The target is Cofilin-2-like, from Syngnathidae.

Target sequence: MSSGVKVDGAIPILFNSMKFKNTPKVAFFRISDDGKSIIVDEDRQIMPCEKDPYGAFIKMLPSDDCRYIVFDVAYGTKESGDKTQLLFIAWAPEDAPIKCKMVHASSKDYIKKELGLENEWDLHDMADAMNIREMGAKLKGALCVEGRELGCQ

Starting minibinder sequence: NEILEELRKLYEKVKDKNPSQEEIIEYLRKMMELLEKYVKEQEGKDIDAVILYYTARDFHELAVRHPKKGRKFNLRRLMELLEELRKFVQ

Here is the predicted structure of the unmutated complex.
């Protein structure tokens, strides 16, 4: 089932760049103003040269609007310190208008399927987004994420 | 339509209540279930119903899976969704 919202053709192109050229580090997508498409949020991209991509990502989250985000997360496990994974993030904050949240919720599975991403981090406020342990929980075996230790448990 | 009538009854039952967290979860589950049946009956052709179904599913998952989110947070979402449901079932 689908909301009827289309995924703009620029999105698979940008995603393939993330997969095969490792750029951008983080891409944001949004529902178009007319509500009919998911489009690239061209003002919200984080490049690989960014010294603190996670911190920059947090600063880019709008308080009153929804986004889909793909974050190429760098993490380390007991076996390897050099892992990366493309993580799908659904940002739907409490203060977003209900109509925006409805279209965002109903289009989420469609864009995930178009990008072939199964692993998902759902976010609804800044406190949860700022909790690096929640991001780490999405990454199997992660002991550190984006330069941050997850601590001794 | 029988499913729409059940959705209207659910709206009327809940609109003036001050439900507990467990009741919020149950109302969202019922809403999700009825909307799913309606969407399948209409073969996905009623886009407004599809949007409502996925919204109810998302709000239900949020209510169940976020241990730090409280009743007030989930009640706001329930009441917002109920208003959109009212417009849909008129």
């Amino acid at each position: 089932m689908s909301s009827g919202v289309k995924v703009d053709g620029a999105i698979p192109i940008l995603f393939n760049s993330m997969k095969f050229k490792n750029t951008p580090k983080v891409a944001f997508f949004r529902i178009s103003d007319d509500g009919k498409s998911i489009i690239v949020d061209e003002d919200r991209q984080i490049m690989p040269c960014e010294k603190d991509p996670y911190g920059a990502f947090i600063k880019m989250l709008p308080s009153d609007d929804c986004r889909y985000i793909v974050f190429d997360v760098a993490y380390g496990t007991k076996e390897s310190g050099d892992k990366t994974q493309l993580l799908f993030i659904a940002w739907a904050p409490e203060d977003a208008p209900i109509k925006c949240k409805m279209v965002h919720a109903s289009s989420k599975d469609y864009i995930k399927k178009e990008l072939g991403l199964e692993n998902e981090w759902d976010l609804h406020d800044m406190a949860d987004a700022m909790n690096i342990r929640e991001m780490g929980a999405k990454l199997k075996g992660a002991l550190c994420v984006e330069g941050r230790e997850l601590g001794c448990q | 339509n029988e499913i729409l009538e059940e959705l209207r009854k659910l709206y009327e039952k809940v609109k003036d209540k001050n439900p507990s967290q467990e009741e919020i979860i149950e109302y969202l589950r019922k809403m999700m279930e009825l909307l799913e049946k309606y969407v399948k009956e209409q073969e996905g052709k009623d886009i407004d119903a599809v949007i409502l179904y996925y919204t109810a599913r998302d709000f239900h998952e949020l209510a169940v899976r976020h241990p730090k989110k409280g009743r007030k947070f989930n009640l706001r979402r329930l009441m917002e969704l109920l208003e959109e449901l009212r417009k849909f079932v008129q």

Every structure and every effect on binding described here comes from computation, not from an experiment.

The first variant, T55→L/E80→Y in the binder, is predicted to bind much worse than the starting design. Originally, T55 in helix 3 rests against target M102, while E80 in helix 4 touches target I98 and forms a salt bridge with target K101. Tyrosine cannot supply that charge, and leucine may crowd the threonine's site, but the variant cannot be placed reliably on the target, so both explanations are inferences. The starting design remains the parent sequence, on which the next variant is built.

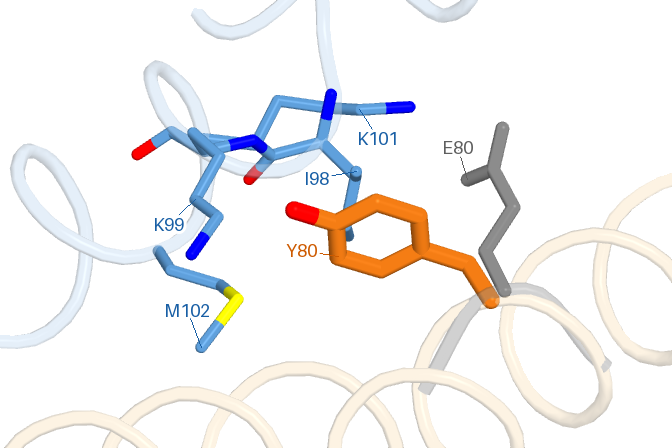
E80→Y overlaid on the parent's pose, with the old side chain gray, the new one orange and target I98, K101 and M102 blue. Throughout, dashed lines are the polar contacts of just the one model drawn; the text follows the consensus of the predictions, so the two can differ.

T55→I/R76→E is also predicted to impair binding severely. In the parent sequence, R76 of helix 4 pairs with target E94 and D95, so a glutamate here would probably be repelled. Isoleucine also adds bulk beside target M102. No dependable model of the complex emerges to separate these effects, and neither mutation is kept.

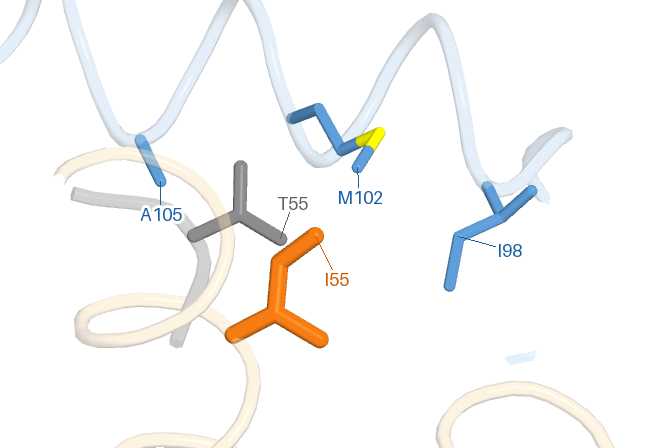
T55→I beside target I98, M102 and A105.

With K69→F/R76→N, the design is predicted to bind worse. Binder K69 gives up salt bridges to target D125 and D128 for a phenylalanine lying against H124 and D125, and N76 keeps none of the arginine's contacts. Withdrawing two positive charges from an acidic surface is the likely cost. The parent sequence stands.

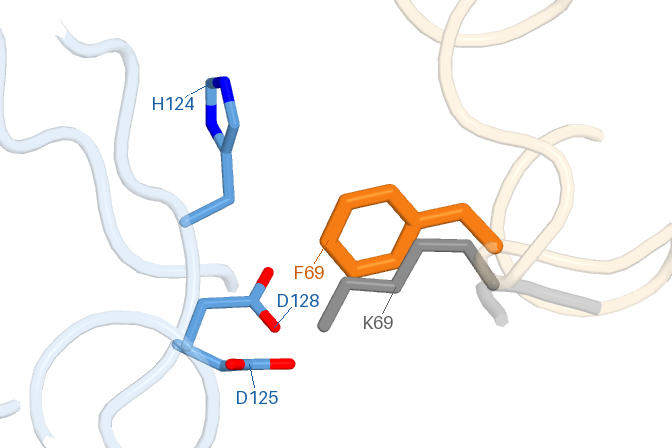
K69→F with target H124, D125 and D128.

N74→E/R77→I is predicted to improve binding greatly. R77 in binder helix 4 sits close to target K101, and isoleucine removes this pairing of positive charges without making a lasting contact of its own. Position 74, in the preceding loop, has no stable partner before or after. Relief of repulsion is thus a plausible cause, although neither mutation is tested alone. The variant becomes the parent sequence, with binder R65 now near the similarly charged target K138.

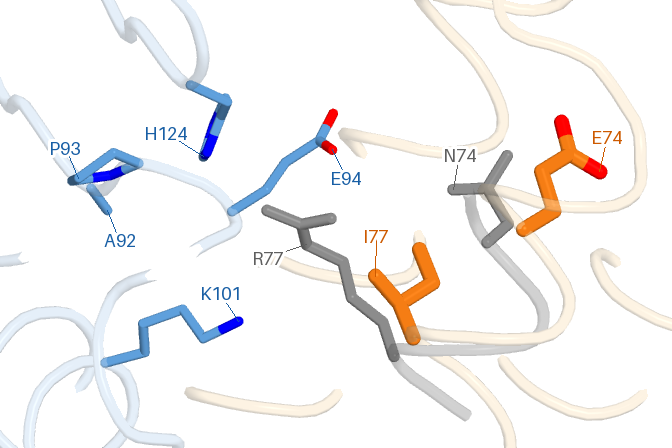
N74→E and R77→I near target E94, K101 and H124.

The pair F73→M/E84→M is predicted to bind far worse and is dropped. In the parent sequence, loop residue F73 leans on target E94, and E84 in helix 4 bridges to target K99 while touching M102. Methionine offers neither a flat ring nor a negative charge. Either loss could matter, since the variant's position on the target is uncertain.

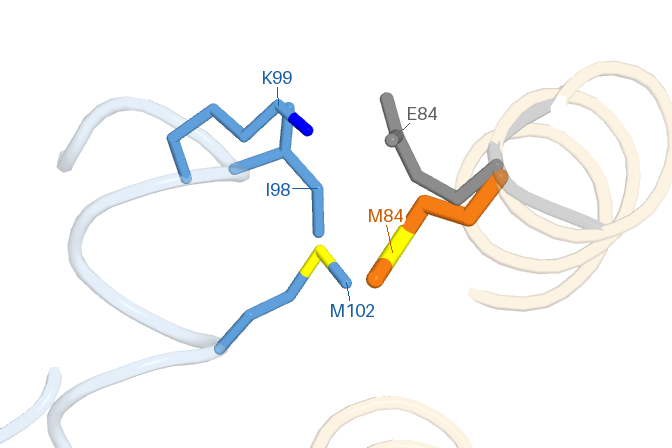
E84→M superimposed on the parent's pose, with target I98, K99 and M102.

M32→K/R65→E is predicted to bind better. Position 32 in binder helix 2 makes no consistent target contact with either side chain. In helix 3, replacing R65 removes the positive charge near target K138, though E65 finds no regular partner. Nearby contacts rearrange: binder H66 gains a hydrogen bond to target E94 as binder F73 and R76 lose contacts with it, and binder K69 trades a salt bridge with target D125 for one with E134. Reduced repulsion may again contribute. Both mutations join the parent sequence.

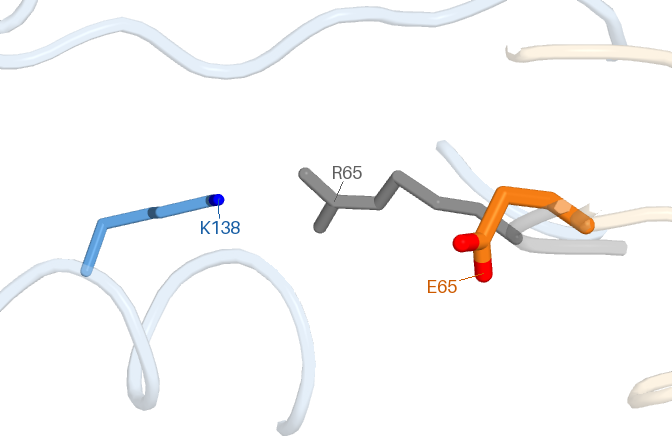
R65→E and target K138.

Y54→L/E84→W is predicted to impair binding sharply. Y54 in binder helix 3 hydrogen-bonds to the backbone of target M1 and touches S106, whereas leucine only meets target D109. W84 leaves target K99 and M102 for S106, and the salt bridge disappears. The whole binder shifts, gaining some contacts but losing those of its I47 and V50 with the target's N-terminus. This suggests that one or both original residues help hold the helices in register, and both are retained.

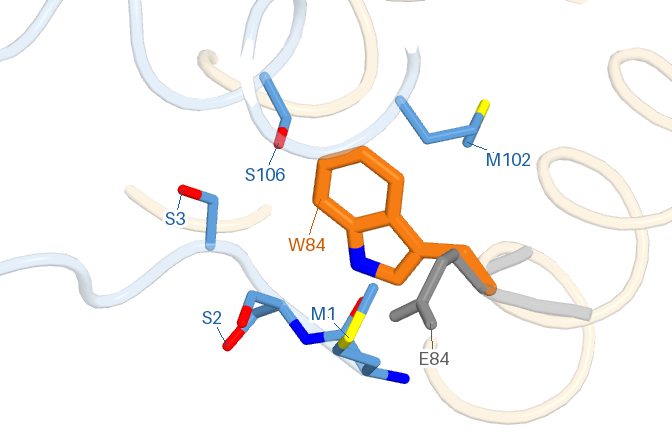
E84→W with the old binder overlaid on the new pose, near target M1, M102 and S106.

Combining E80→Y with E84→H gives a variant that is predicted to bind much worse. The parent's two glutamates lie along target I98, K99 and M102, with E84 bridging to K99. Aromatic rings probably suit this lysine-bearing helix less well than flexible acidic side chains, though there is no trustworthy bound structure to confirm it. The parent sequence is unchanged.

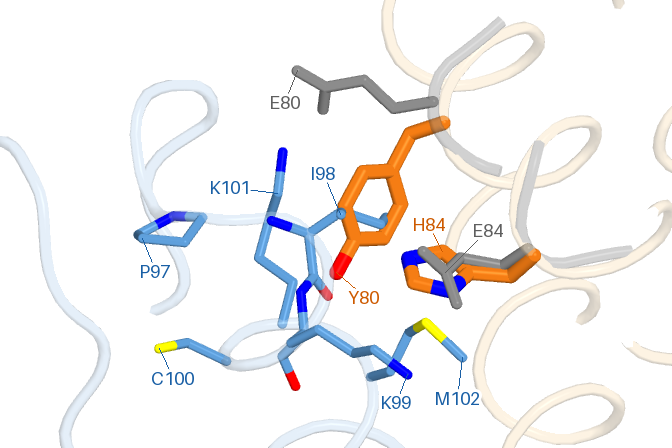
E80→Y and E84→H placed on the parent's pose, beside target I98, K99, K101 and M102.

R71→H/L81→I is predicted to impair binding and is set aside. Binder loop residue R71 forms a salt bridge with target D125, while the shorter, mostly neutral histidine only grazes D125 and D128. Position 81 has marginal contact with target I98 either way, but binder F59 loses its own contact with I98. The lost charge pair and the altered packing are both candidate causes.

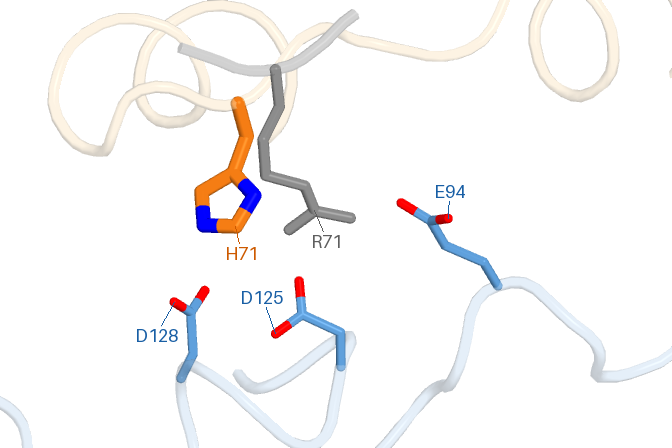
R71→H near target E94, D125 and D128.

Next, Y54→N/E74→N is predicted to bind worse. N54 still touches target S106 but lacks the hydrogen bond to the M1 backbone. Restoring N74 replaces a like-charge approach to target E94 with a hydrogen bond, although binder H66 loses its bond to that residue. Binder E80 also regains its bridge to target K101. These apparent gains seem too small to offset the losses, so the variant is not kept.

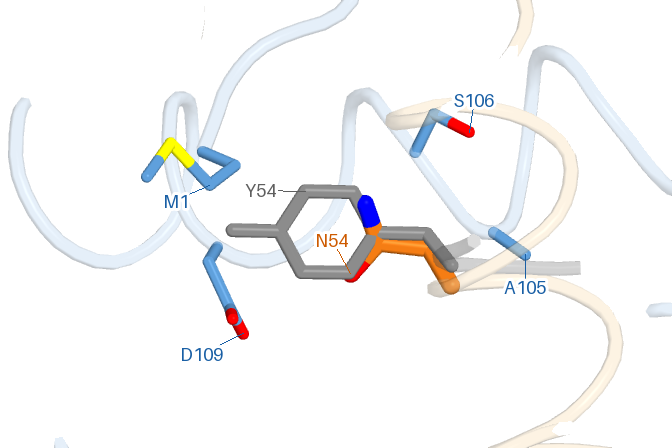
Y54→N among target M1, S106 and D109.

H66→R/P67→V, in binder helix 3, is predicted to improve binding. Where histidine hydrogen-bonds to target E94, the longer, positively charged arginine forms salt bridges with both E94 and D125. Position 67 has no persistent target contact, but replacing proline could change the local backbone, so the credit cannot go to arginine alone. Elsewhere, binder I77 now meets target E94 and binder E80 pairs with target K101. This variant is the new parent sequence.

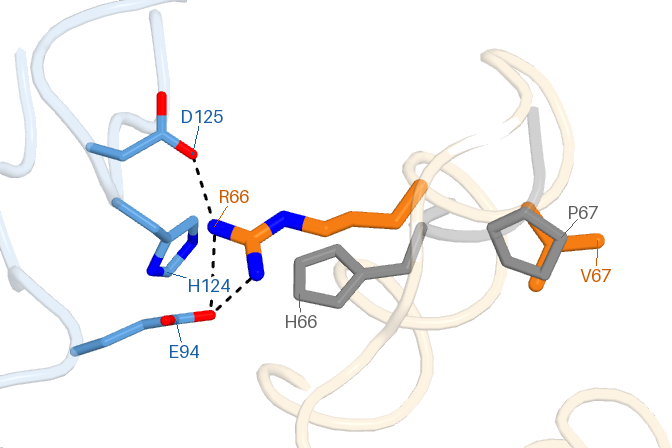
H66→R and P67→V with target E94, H124 and D125.

The variant V50→Q/L52→W is predicted to bind far worse. V50 in helix 3 nestles against target M1 and S2, which the polar glutamine hardly reaches. W52 keeps the leucine's contact with target M102, but binder Y54 loses its hydrogen bond and binder E80 its salt bridge. A poorer fit at the target's N-terminus, the bulk of tryptophan, or both may disturb the seating of the helices. Neither mutation is carried forward.

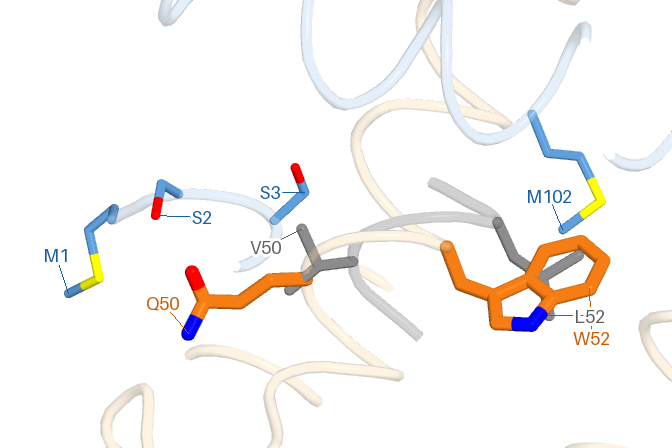
V50→Q and L52→W beside target M1, S2 and M102.

I47→L/E84→R is predicted to impair binding, leaving the parent sequence in place. I47 in helix 3 sits against target S3, while leucine merely brushes S2 and S3. R84 lies along target I98, K99 and M102, but turns the salt bridge with K99 into a meeting of like charges. Contact along the side chain apparently does not make up for the reversed charge and the looser fit at position 47.

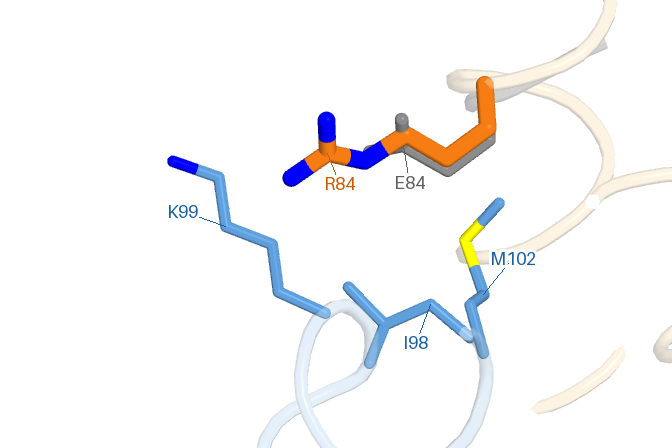
E84→R next to target I98, K99 and M102.

L62→A/R66→K is predicted to leave binding about the same. Alanine still touches target H124, and lysine preserves the salt bridges to target E94 and D125. Binder F59 gains a contact with target K101 as binder I47 loses its contact with S3. Unless opposing effects cancel, position 62 tolerates a small side chain and position 66 accepts either basic residue. The parent sequence is retained.

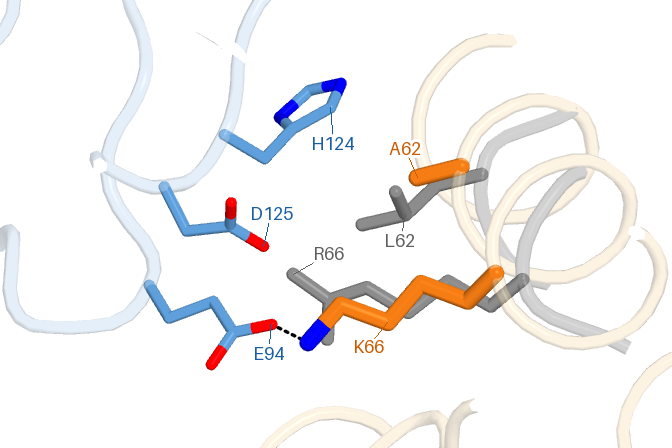
L62→A and R66→K near target E94, H124 and D125.

With Y54→W/E84→N, the design is predicted to bind much worse. Tryptophan keeps the hydrogen bond to the target M1 backbone but no longer packs against that residue, and nearby binder R57 loses its bridge to target D109. The short, neutral N84 reaches target M102 but not K99. Preserving the backbone hydrogen bond is evidently not enough amid these losses, and the variant is discarded.

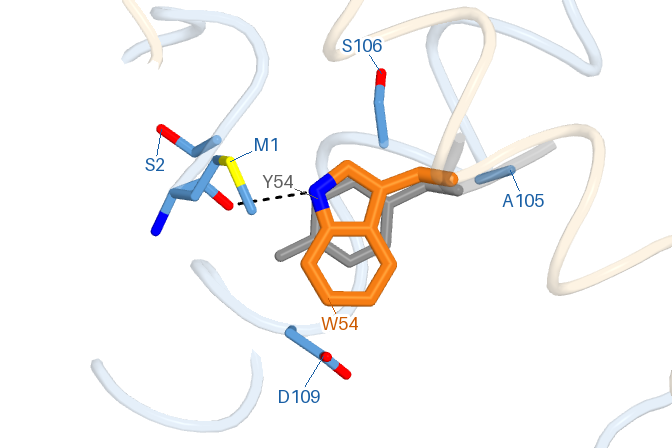
Y54→W with target M1, S106 and D109.

R57→A/E80→V is predicted to impair binding heavily. In the parent sequence, R57 of helix 3 bridges to target D109 while lying near the positive K108, and E80 bridges to target K101. The mutations remove a possible repulsion but also both salt bridges, which probably matter more. The bound arrangement is too uncertain to check this, and neither is adopted.

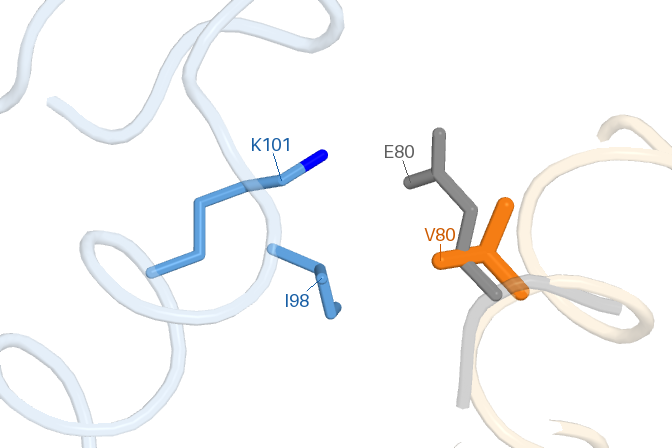
E80→V beside target I98 and K101.

I51→V/R66→K is predicted to bind about as well as the parent sequence, which stays. Valine in helix 3 retains the isoleucine's contacts with target S3, M102 and S106. K66 here bridges only to target E94. Both mutations conserve side-chain character, which may explain the tolerance.

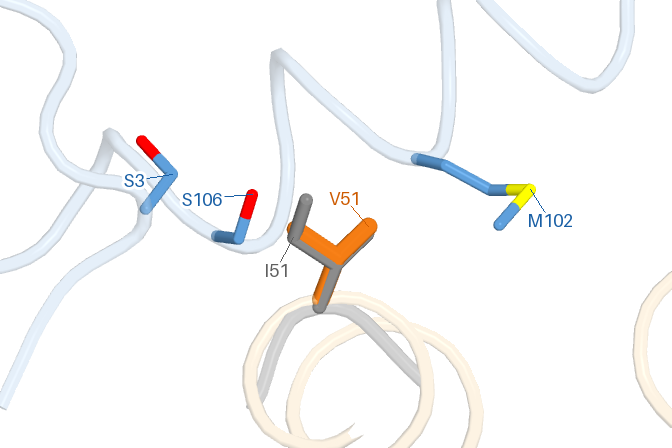
I51→V among target S3, M102 and S106.

The best design overall carries M32→K/R65→E/H66→R/P67→V/N74→E/R77→I and is predicted to bind far better than the start.

Final sequence: NEILEELRKLYEKVKDKNPSQEEIIEYLRKMKELLEKYVKEQEGKDIDAVILYYTARDFHELAVERVKKGRKFELRILMELLEELRKFVQ

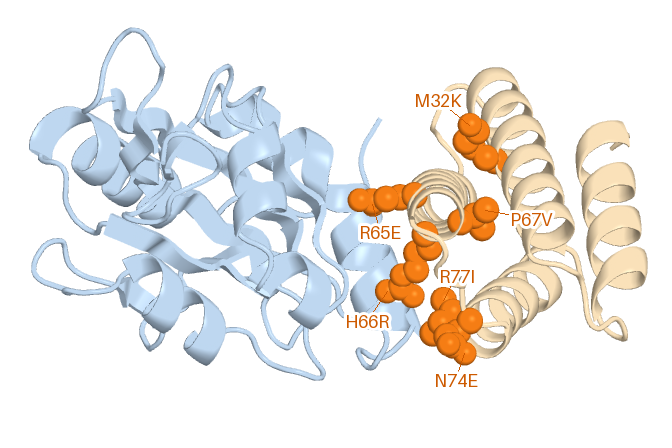
The final complex, with the target pale blue, the binder pale orange and side chains that differ from the start as orange spheres.

Because the mutations come in pairs, the preferences of single positions are inferred. Against the target's N-terminus and its M102 and S106, the predictions favor a closely fitted, largely nonpolar face on binder helix 3: I47, V50, isoleucine or valine at 51, L52 and T55, with Y54 supplying both packing and a backbone hydrogen bond. Along the target's helical surface they favor complementary charges, with binder E80 and E84 facing target K101 and K99, and binder R57 facing target D109. The target's acidic patch of E94, D95, D125, D128 and E134 is best met by basic binder residues: arginine or lysine at 66, together with K69, R71 and R76. Binder position 62 appears to accept a smaller side chain.

The predictions disfavor added bulk at binder positions 52 and 55, replacing Y54, and giving up the charges that form these salt bridges. They also favor keeping positive charge away from binder positions 65, 77 and 84, where it lies close to the target's lysines.